# Side-chain requirements for an antibody interface with dCMP deaminase

The site on dCMP deaminase examined here posed a problem of mixed chemistry. Its hydrophobic side chains lay among acidic and basic ones, so a binder had to cover nonpolar surface while offering partners to the polar groups it shielded from water. All structures and binding effects described here were computed rather than measured.

Target sequence: MKDKFINYYMDVAKRTALLSYAEKLKVGSIIVKEDRIISIGYNGTPSGFDNVAEYVLEDGSLKTKDETIHAEMNAISKLAKSSESGFGAVMFITHSPCIQCSKGIYSSGIKEVYYSQEYRDPSGLKFLEKCGIKVERVL

Starting antibody Fv: VH: QVQLVQSGAEVKKPGSSVKVSCKASGYTFTSYAIHWVRQAPGQGLEWIGVIDPSNGDTAYNQKFKGRATITADKSTSTAYMELSSLRSEDTAVYYCARTPLRSRGSDGAGIVWGQGTLVTVSS VL: QIQLTQSPSSLSASVGDRVTITCSASSSILYLYWYQQKPGKAPKAWIYKDSNLASGVPSRFSGSGSGTDYTLTISSLQPEDFATYYCQQDYSLPYTFGGGTKVEIK

In silico complex, binder last:
Amino acid sequence: MKDKFINYYMDVAKRTALLSYAEKLKVGSIIVKEDRIISIGYNGTPSGFDNVAEYVLEDGSLKTKDETIHAEMNAISKLAKSSESGFGAVMFITHSPCIQCSKGIYSSGIKEVYYSQEYRDPSGLKFLEKCGIKVERVL
Amino acid sequence: QVQLVQSGAEVKKPGSSVKVSCKASGYTFTSYAIHWVRQAPGQGLEWIGVIDPSNGDTAYNQKFKGRATITADKSTSTAYMELSSLRSEDTAVYYCARTPLRSRGSDGAGIVWGQGTLVTVSS
Amino acid sequence: QIQLTQSPSSLSASVGDRVTITCSASSSILYLYWYQQKPGKAPKAWIYKDSNLASGVPSRFSGSGSGTDYTLTISSLQPEDFATYYCQQDYSLPYTFGGGTKVEIK
Repeated sequence: MKDKFINYYMDVAKRTALLSYAEKLKVGSIIVKEDRIISIGYNGTPSGFDNVAEYVLEDGSLKTKDETIHAEMNAISKLAKSSESGFGAVMFITHSPCIQCSKGIYSSGIKEVYYSQEYRDPSGLKFLEKCGIKVERVL
Repeated sequence: QVQLVQSGAEVKKPGSSVKVSCKASGYTFTSYAIHWVRQAPGQGLEWIGVIDPSNGDTAYNQKFKGRATITADKSTSTAYMELSSLRSEDTAVYYCARTPLRSRGSDGAGIVWGQGTLVTVSS
Repeated sequence: QIQLTQSPSSLSASVGDRVTITCSASSSILYLYWYQQKPGKAPKAWIYKDSNLASGVPSRFSGSGSGTDYTLTISSLQPEDFATYYCQQDYSLPYTFGGGTKVEIK
């Protein structure tokens, strides 16, 4: 994929992140196949839940609710509801995936992942590399 | 021959600005990131920031927030680092270095340093 | 930010000695890089992505480690190896360097 398209799709993922109502961290993800965006996702609660992604703890800090779904998993799960397949697709994520989302990325058949910002620890990225999935950072 | 050639040494007064250039040759300028790193006399290395020359996107060390500006001119294959509000502790050798923009096909040959530019800040 | 702690800060060794330099990260990183710097010169890429030797680096050098603990080893020290060695991480912003290890002739 040419650099101008890598940058374009990352910009779309960043714009998708702005749809999130999470206050702690807004994450966006898109899945691209054959020059088409076949899915998008942002972190949020399921349909029919309130649009509050975090609890407020006693010290005033925020904790993500258990029902808040990660952007990557939202994007992958939409493919499972459709006739589109993630096999051989490319994922763009605003933040590097955690280990649990990385398992979903692998299992969906995605073969390339681009991310912009690091997520706390690199365990997800290490897992993807062990699986032979191409992983690259985009500024 | 891949080369990064930097501008000459500078002597500056506190409160002024300096702009160091880094002219790249021997490779596709927009395929590699350009980093800026400094080294105070007798000290270790400190990362200032990075630019993607293909689109101008940057990332900075928070320590230099508001003082450092990194730019690139694709037409001349030249990167620039400007540091404002200079203090005596900004006295250092300033290096540019390139790294592969993506990890595709990267090897040790992808990492090249400029010769360095001494910036001295004194009253 | 991720702090890299190099050990030792300096060492004296004889030609032919085996030398080991360590770099410890304050939290897990993805890749570690090593640079060699001689006085008055720019750093040179030495080892990239943990264990890969940069072009022109002699095979007596090796890099190993993962997670938080990394090493650079020189199997048989040569006169041209006397320099300062820096480790560097590129996982978390800001990118950071170790404090350096100066290798001197005994």

Residues were numbered sequentially along each chain, not by an antibody scheme. In the starting model, CDR-L1 lay against target P122, L125, K126 and E129, and CDR-L3 met the loop around target E118. Heavy-chain R102 and R104 in CDR-H3 formed salt bridges with target D3, while CDR-H2 reached target L139. Each design was built on, and compared with, the best so far, termed the baseline.

## 1. Light-chain Y91Q

The light-chain Y91Q substitution was predicted to hurt binding severely. In CDR-L3, the tyrosine had rested against target E118 and P122 and hydrogen-bonded to the backbone of D121. Glutamine can form hydrogen bonds but lacks a broad ring, which may explain the loss, although the variant could not be placed reliably on the target.

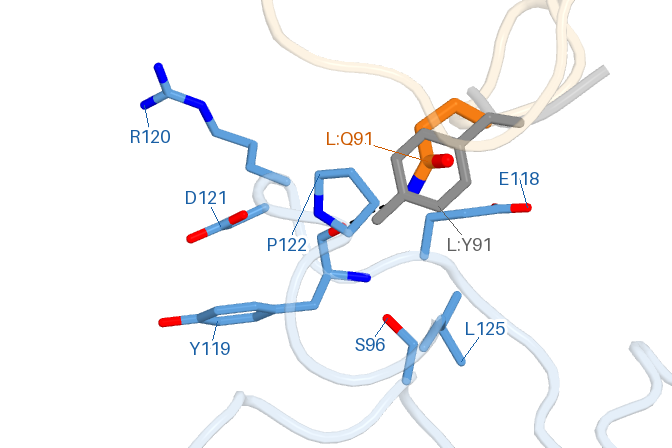
Light-chain Y91Q, with the old side chain in gray, the new in orange, and target residues including E118, D121 and P122 in blue. These views use one predicted model apiece and draw its polar contacts as dashes; only those that persist from model to model count as bonds in the text.

## 2. Heavy-chain R104P with light-chain L30F

The heavy-chain R104P/light-chain L30F variant was modelled as a far weaker binder than the baseline. The arginine had paired with target D3 and made a backbone hydrogen bond to E136, while the CDR-L1 leucine had covered target P122, L125 and K126. Proline removes both the charge and the backbone NH, and phenylalanine adds bulk. With no dependable structure, and neither substitution tested alone, the cause remained open.

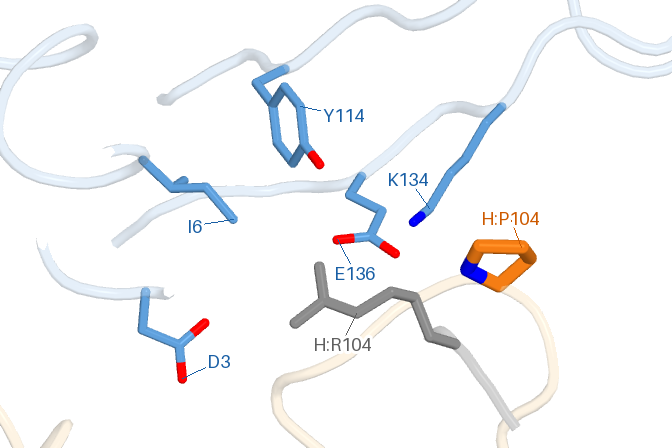
Heavy-chain R104P, overlaid on the earlier design's pose, near target D3, K134 and E136.

## 3. Light-chain L30D

With light-chain L30D, predicted binding was far worse than that of the baseline. The leucine had lain against target P122, L125 and K126, but the aspartate's contacts were uncertain. A short, charged side chain was probably costly to bury on this largely nonpolar patch, even beside a lysine.

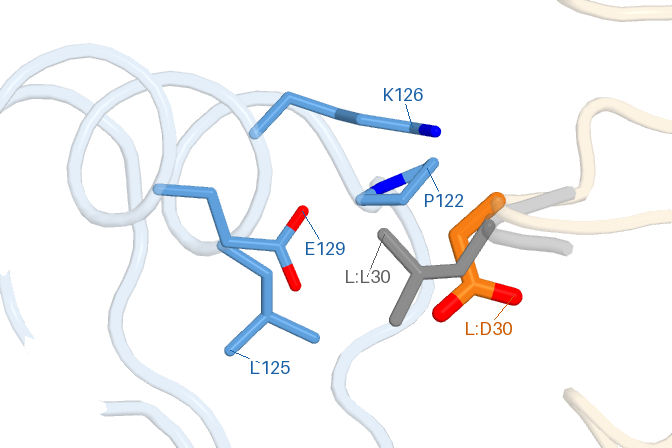
Light-chain L30D beside target P122, L125, K126 and E129.

## 4. Light-chain L30I

When light-chain L30I was tried, modelled binding dropped. Isoleucine still touched target P122, L125 and K126, although heavy-chain R104 lost contact with target K134. The local contacts did not explain the decline; branching nearer the backbone may have made the fit less comfortable.

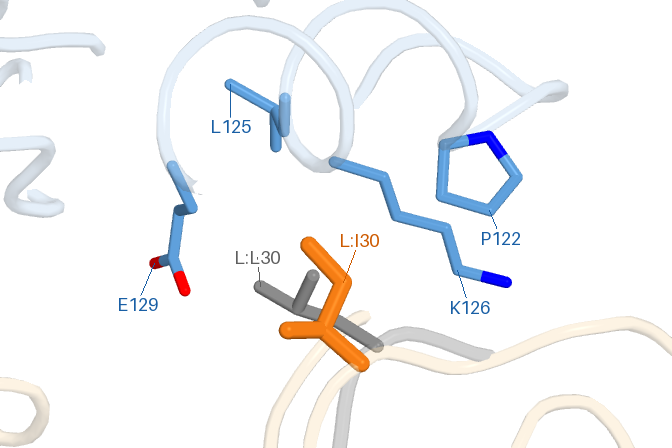
Light-chain L30I with target P122, L125, K126 and E129.

## 5. Light-chain L30Y

Swapped into the baseline, light-chain L30Y boosted predicted binding. Tyrosine kept the leucine's contacts, extended to target E129 with both packing and a hydrogen bond, and bonded through its backbone to K126. Elsewhere, light-chain Y91 gained a hydrogen bond to target S96, while those from heavy-chain R104 to target E136 and light-chain S28 to target K126 disappeared. A ring tipped with a hydroxyl plausibly suited a nonpolar patch with an acidic edge. This design became the baseline.

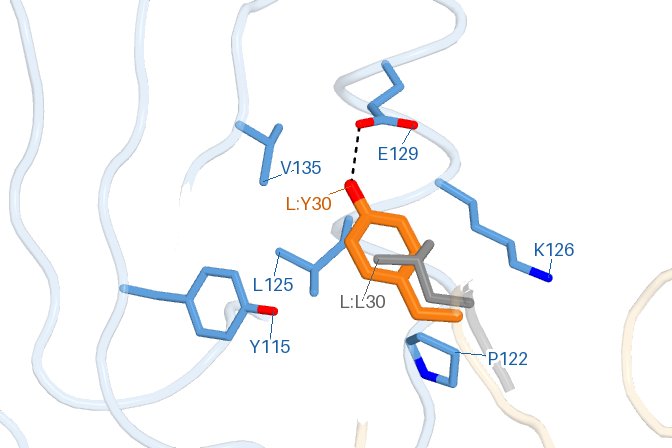
Light-chain L30Y among target residues including P122, L125, K126 and E129.

## 6. Heavy-chain D57N

Carrying heavy-chain D57N, the antibody formed a stronger computed interaction than the baseline. The CDR-H2 aspartate had only grazed target L139, whereas asparagine settled against it and hydrogen-bonded to its backbone. Heavy-chain D52 also reached that leucine and heavy-chain N55 bonded to target N7, although light-chain D90 lost a backbone hydrogen bond to target R137. A neutral amide, able to donate hydrogen bonds, probably let the loop approach more closely. The substitution was carried forward.

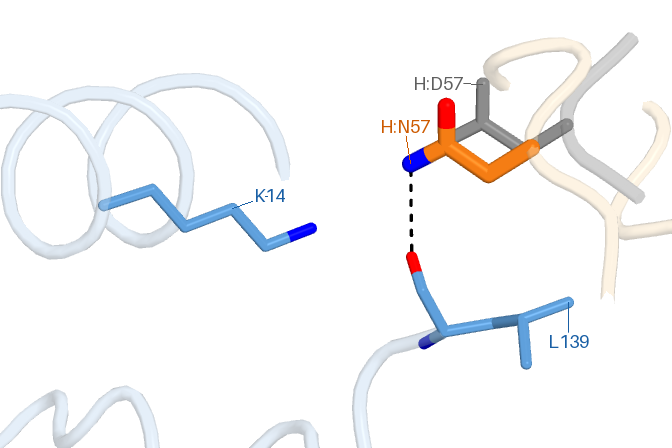
Heavy-chain D57N near target K14 and L139.

## 7. Light-chain L93H

The light-chain L93H substitution was about neutral for predicted binding. This CDR-L3 residue hydrogen-bonded to target E118 through its backbone, an interaction that histidine preserved. Added contact with target R137 brought no evident benefit, and leucine was retained.

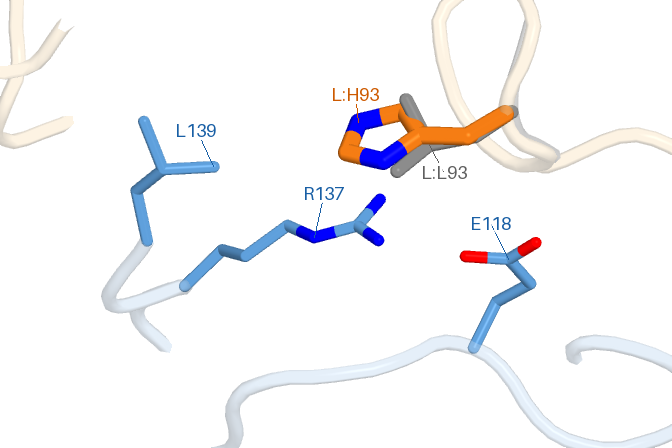
Light-chain L93H with target E118, R137 and L139.

## 8. Light-chain Y91K

The light-chain Y91K variant was predicted to be a much weaker binder than the baseline. Tyrosine had by now nestled among target E118, R120, D121, P122 and L125, hydrogen-bonding to S96 and the loop backbone. No trustworthy arrangement emerged for lysine. Its flexible, charged side chain presumably could not replace the ring, despite the acidic residues nearby.

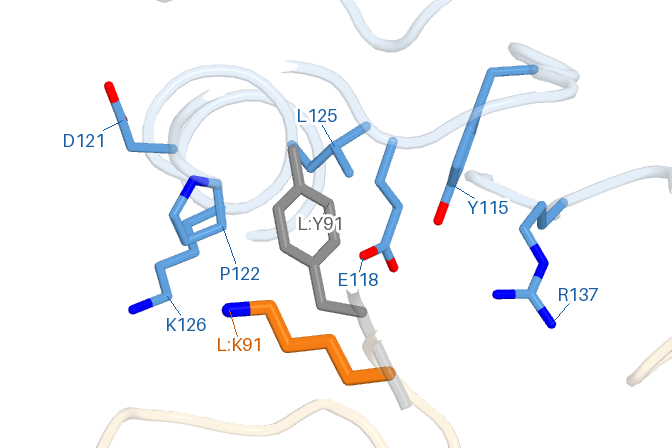
Light-chain Y91K among target residues including E118, D121, P122 and L125.

## 9. Heavy-chain T58I with light-chain Y31N

For heavy-chain T58I/light-chain Y31N, expected binding was roughly equal to that of the baseline. Heavy-chain position 58 in CDR-H2 merely brushed target L139 with either side chain. In CDR-L1, asparagine gave up the tyrosine's packing and hydrogen bond with target E129, while light-chain D90 regained its backbone bond to target R137. Either the lost contacts mattered little or the changes offset one another. Neither substitution was kept.

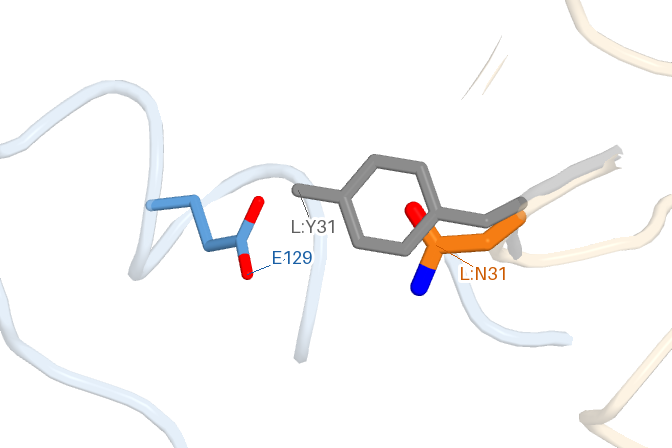
Light-chain Y31N beside target E129.

## 10. Light-chain Y95L

When light-chain Y95L was tried, binding held steady in the model. The CDR-L3 tyrosine had made only glancing contact with target R137, and leucine found no consistent partner. The ring therefore appeared dispensable, and the baseline was unchanged.

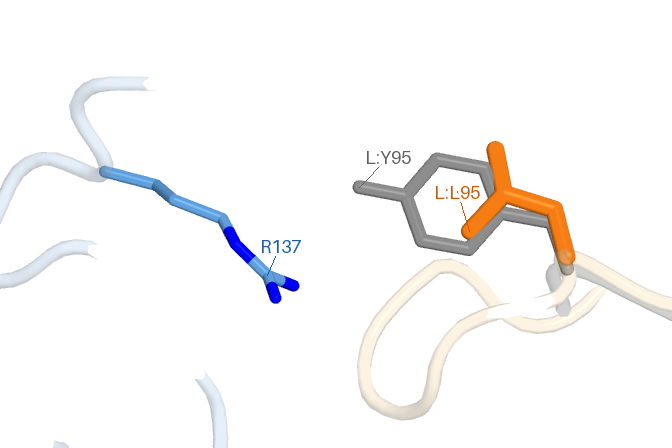
Light-chain Y95L near target R137.

## 11. Heavy-chain S54T with light-chain Y95A

Introduced into the baseline, heavy-chain S54T/light-chain Y95A improved computed binding. In CDR-H2, threonine preserved the serine's hydrogen bond to target N7 and added contact with D3. Alanine lost the tyrosine's marginal contact with target R137, but light-chain L93 now leaned on that arginine and the light-chain D90 backbone bonded to it. The extra methyl group, the space freed in CDR-L3, or both could have been responsible. Both substitutions entered the baseline.

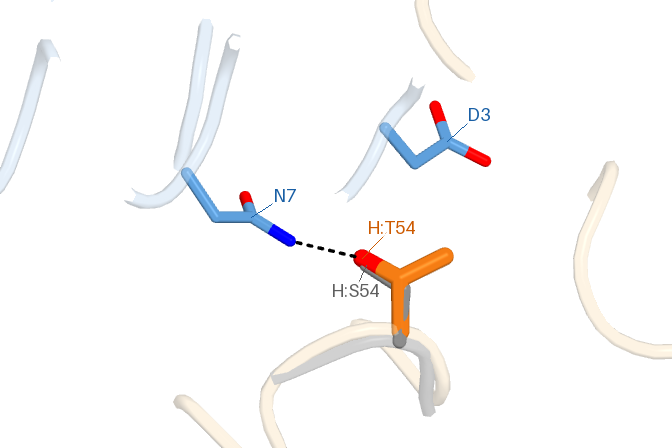
Heavy-chain S54T with target D3 and N7.

## 12. Light-chain Y91D

Carrying light-chain Y91D, the antibody formed a weaker predicted interaction than the baseline. Aspartate gained a salt bridge with target R137 and a hydrogen bond to Y115, but surrendered the tyrosine's bonds to S96 and the R120 backbone, along with its packing against D121, P122 and L125. Light-chain L93 also lost its backbone bond to target E118. The new polar contacts apparently could not repay these losses.

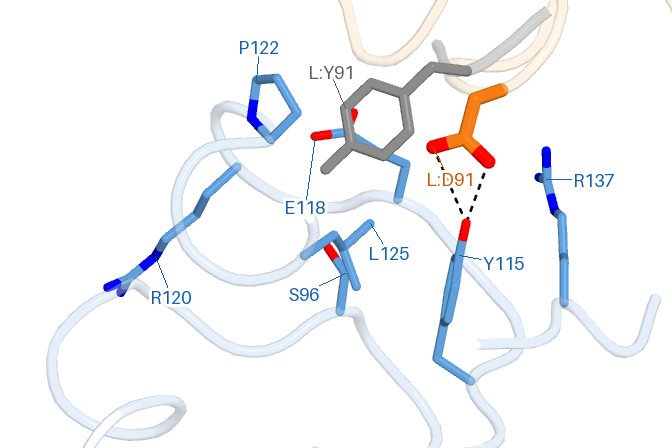
Light-chain Y91D among target residues including S96, Y115, E118 and R137.

## 13. Light-chain Y91K in the later baseline

The light-chain Y91K substitution, repeated in this background, was again predicted to hurt binding severely. This time lysine could be placed, but it kept only the contact with target E118 and the backbone bond to R137. Neighbouring light-chain S92 and L93 lost interactions with target E118, suggesting that the tyrosine also helped to seat the rest of CDR-L3.

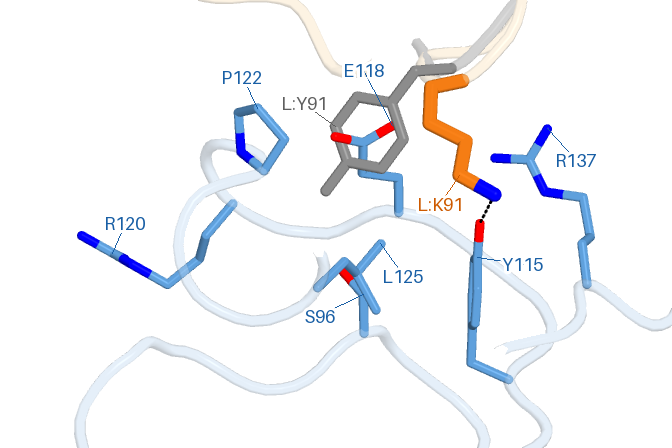
Light-chain Y91K with target residues including S96, E118, P122 and R137.

## 14. Light-chain Y91I

The light-chain Y91I variant was a weaker binder than the baseline in the model. Of the tyrosine's interactions, only the backbone bond to target R137 survived, and light-chain L93 again lost its bond to target E118. Hydrophobicity alone seemed insufficient without the reach and hydroxyl group of tyrosine.

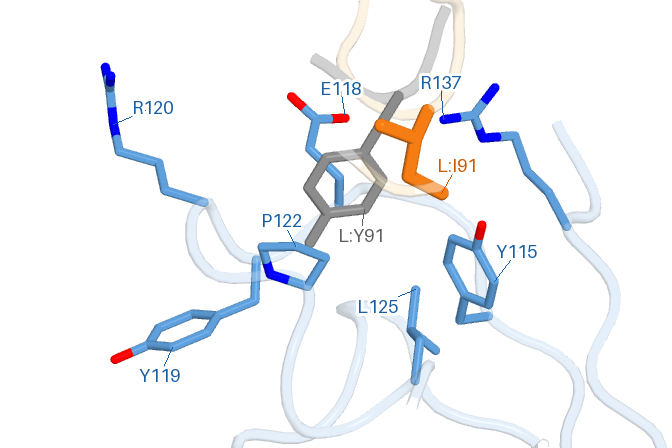
Light-chain Y91I near target residues including E118, P122, L125 and R137.

## 15. Heavy-chain R104S with light-chain Y30L

For heavy-chain R104S/light-chain Y30L, predicted binding roughly matched that of the baseline. Serine lost the salt bridge with target D3 and scarcely reached E136, while leucine retained target P122, L125 and K126 but released E129. Heavy-chain R102 gained a hydrogen bond to the target R137 backbone. Since tyrosine had outperformed leucine in design 5, an adjustment in CDR-H3 may have offset the reversion, but the effects could not be separated. The baseline was retained.

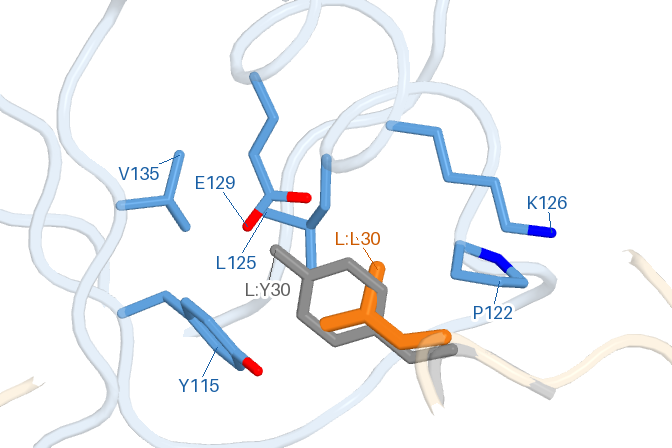
Light-chain Y30L among target residues including P122, L125, K126 and E129.

## 16. Heavy-chain T54S/N57D

When heavy-chain T54S/N57D was tried, computed binding dropped. The restored serine and aspartate only skimmed target N7 and L139, respectively, losing their predecessors' hydrogen bonds and packing. Heavy-chain N55 also disengaged from target N7, and light-chain L93 lost its bond to target E118. The decline agreed with design 6 but did not isolate the contribution of threonine.

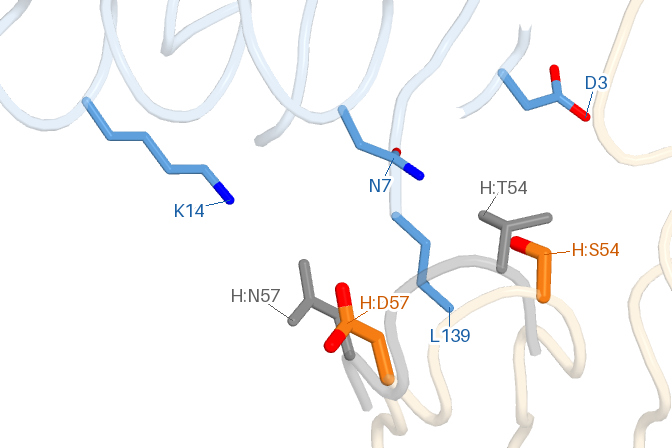
Heavy-chain T54S/N57D with target D3, N7, K14 and L139.

## The resulting interface

The best design overall was design 11, which carried heavy-chain S54T/D57N and light-chain L30Y/Y95A and was predicted to bind far better than the starting antibody.

Final sequence: VH: QVQLVQSGAEVKKPGSSVKVSCKASGYTFTSYAIHWVRQAPGQGLEWIGVIDPTNGNTAYNQKFKGRATITADKSTSTAYMELSSLRSEDTAVYYCARTPLRSRGSDGAGIVWGQGTLVTVSS VL: QIQLTQSPSSLSASVGDRVTITCSASSSIYYLYWYQQKPGKAPKAWIYKDSNLASGVPSRFSGSGSGTDYTLTISSLQPEDFATYYCQQDYSLPATFGGGTKVEIK

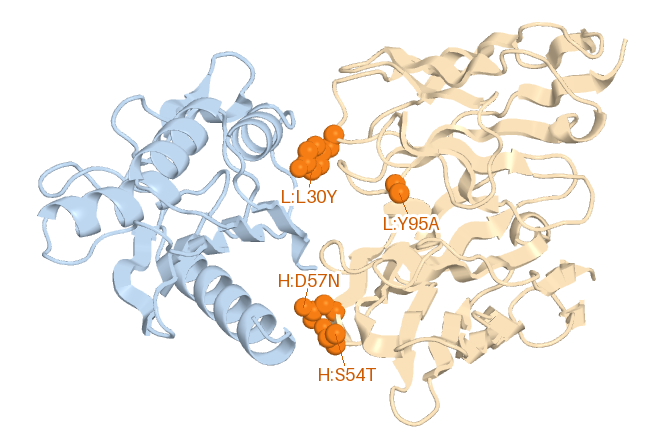
The whole final complex, with the target in pale blue, the antibody in pale orange, and side chains that differ from the start as orange spheres.

The predictions favored tyrosine at light-chain positions 91 and 30, where both rings met target P122 and L125 and each residue also found polar partners. At position 91, which bonded to target S96 and the loop backbone, glutamine and lysine were very costly, and aspartate and isoleucine also fell short. At position 30, tyrosine reached target E129, leucine was serviceable, and isoleucine and especially aspartate were disfavored. Charged side chains were best avoided at both positions, even with an opposite charge nearby.

On the heavy chain, the predictions favored a neutral amide at position 57 against target L139, within a CDR-H2 loop that also hydrogen-bonded to target N7. Heavy-chain T54 was supported only in combination, having arrived with light-chain A95. Heavy-chain R102 paired with target D3 but was never varied. Light-chain positions 93 and 95 tolerated substitution, as did light-chain 31 and heavy-chain 58 and 104 within particular pairs. Overall, the modelled site rewarded uncharged side chains that combined close packing with hydrogen bonding.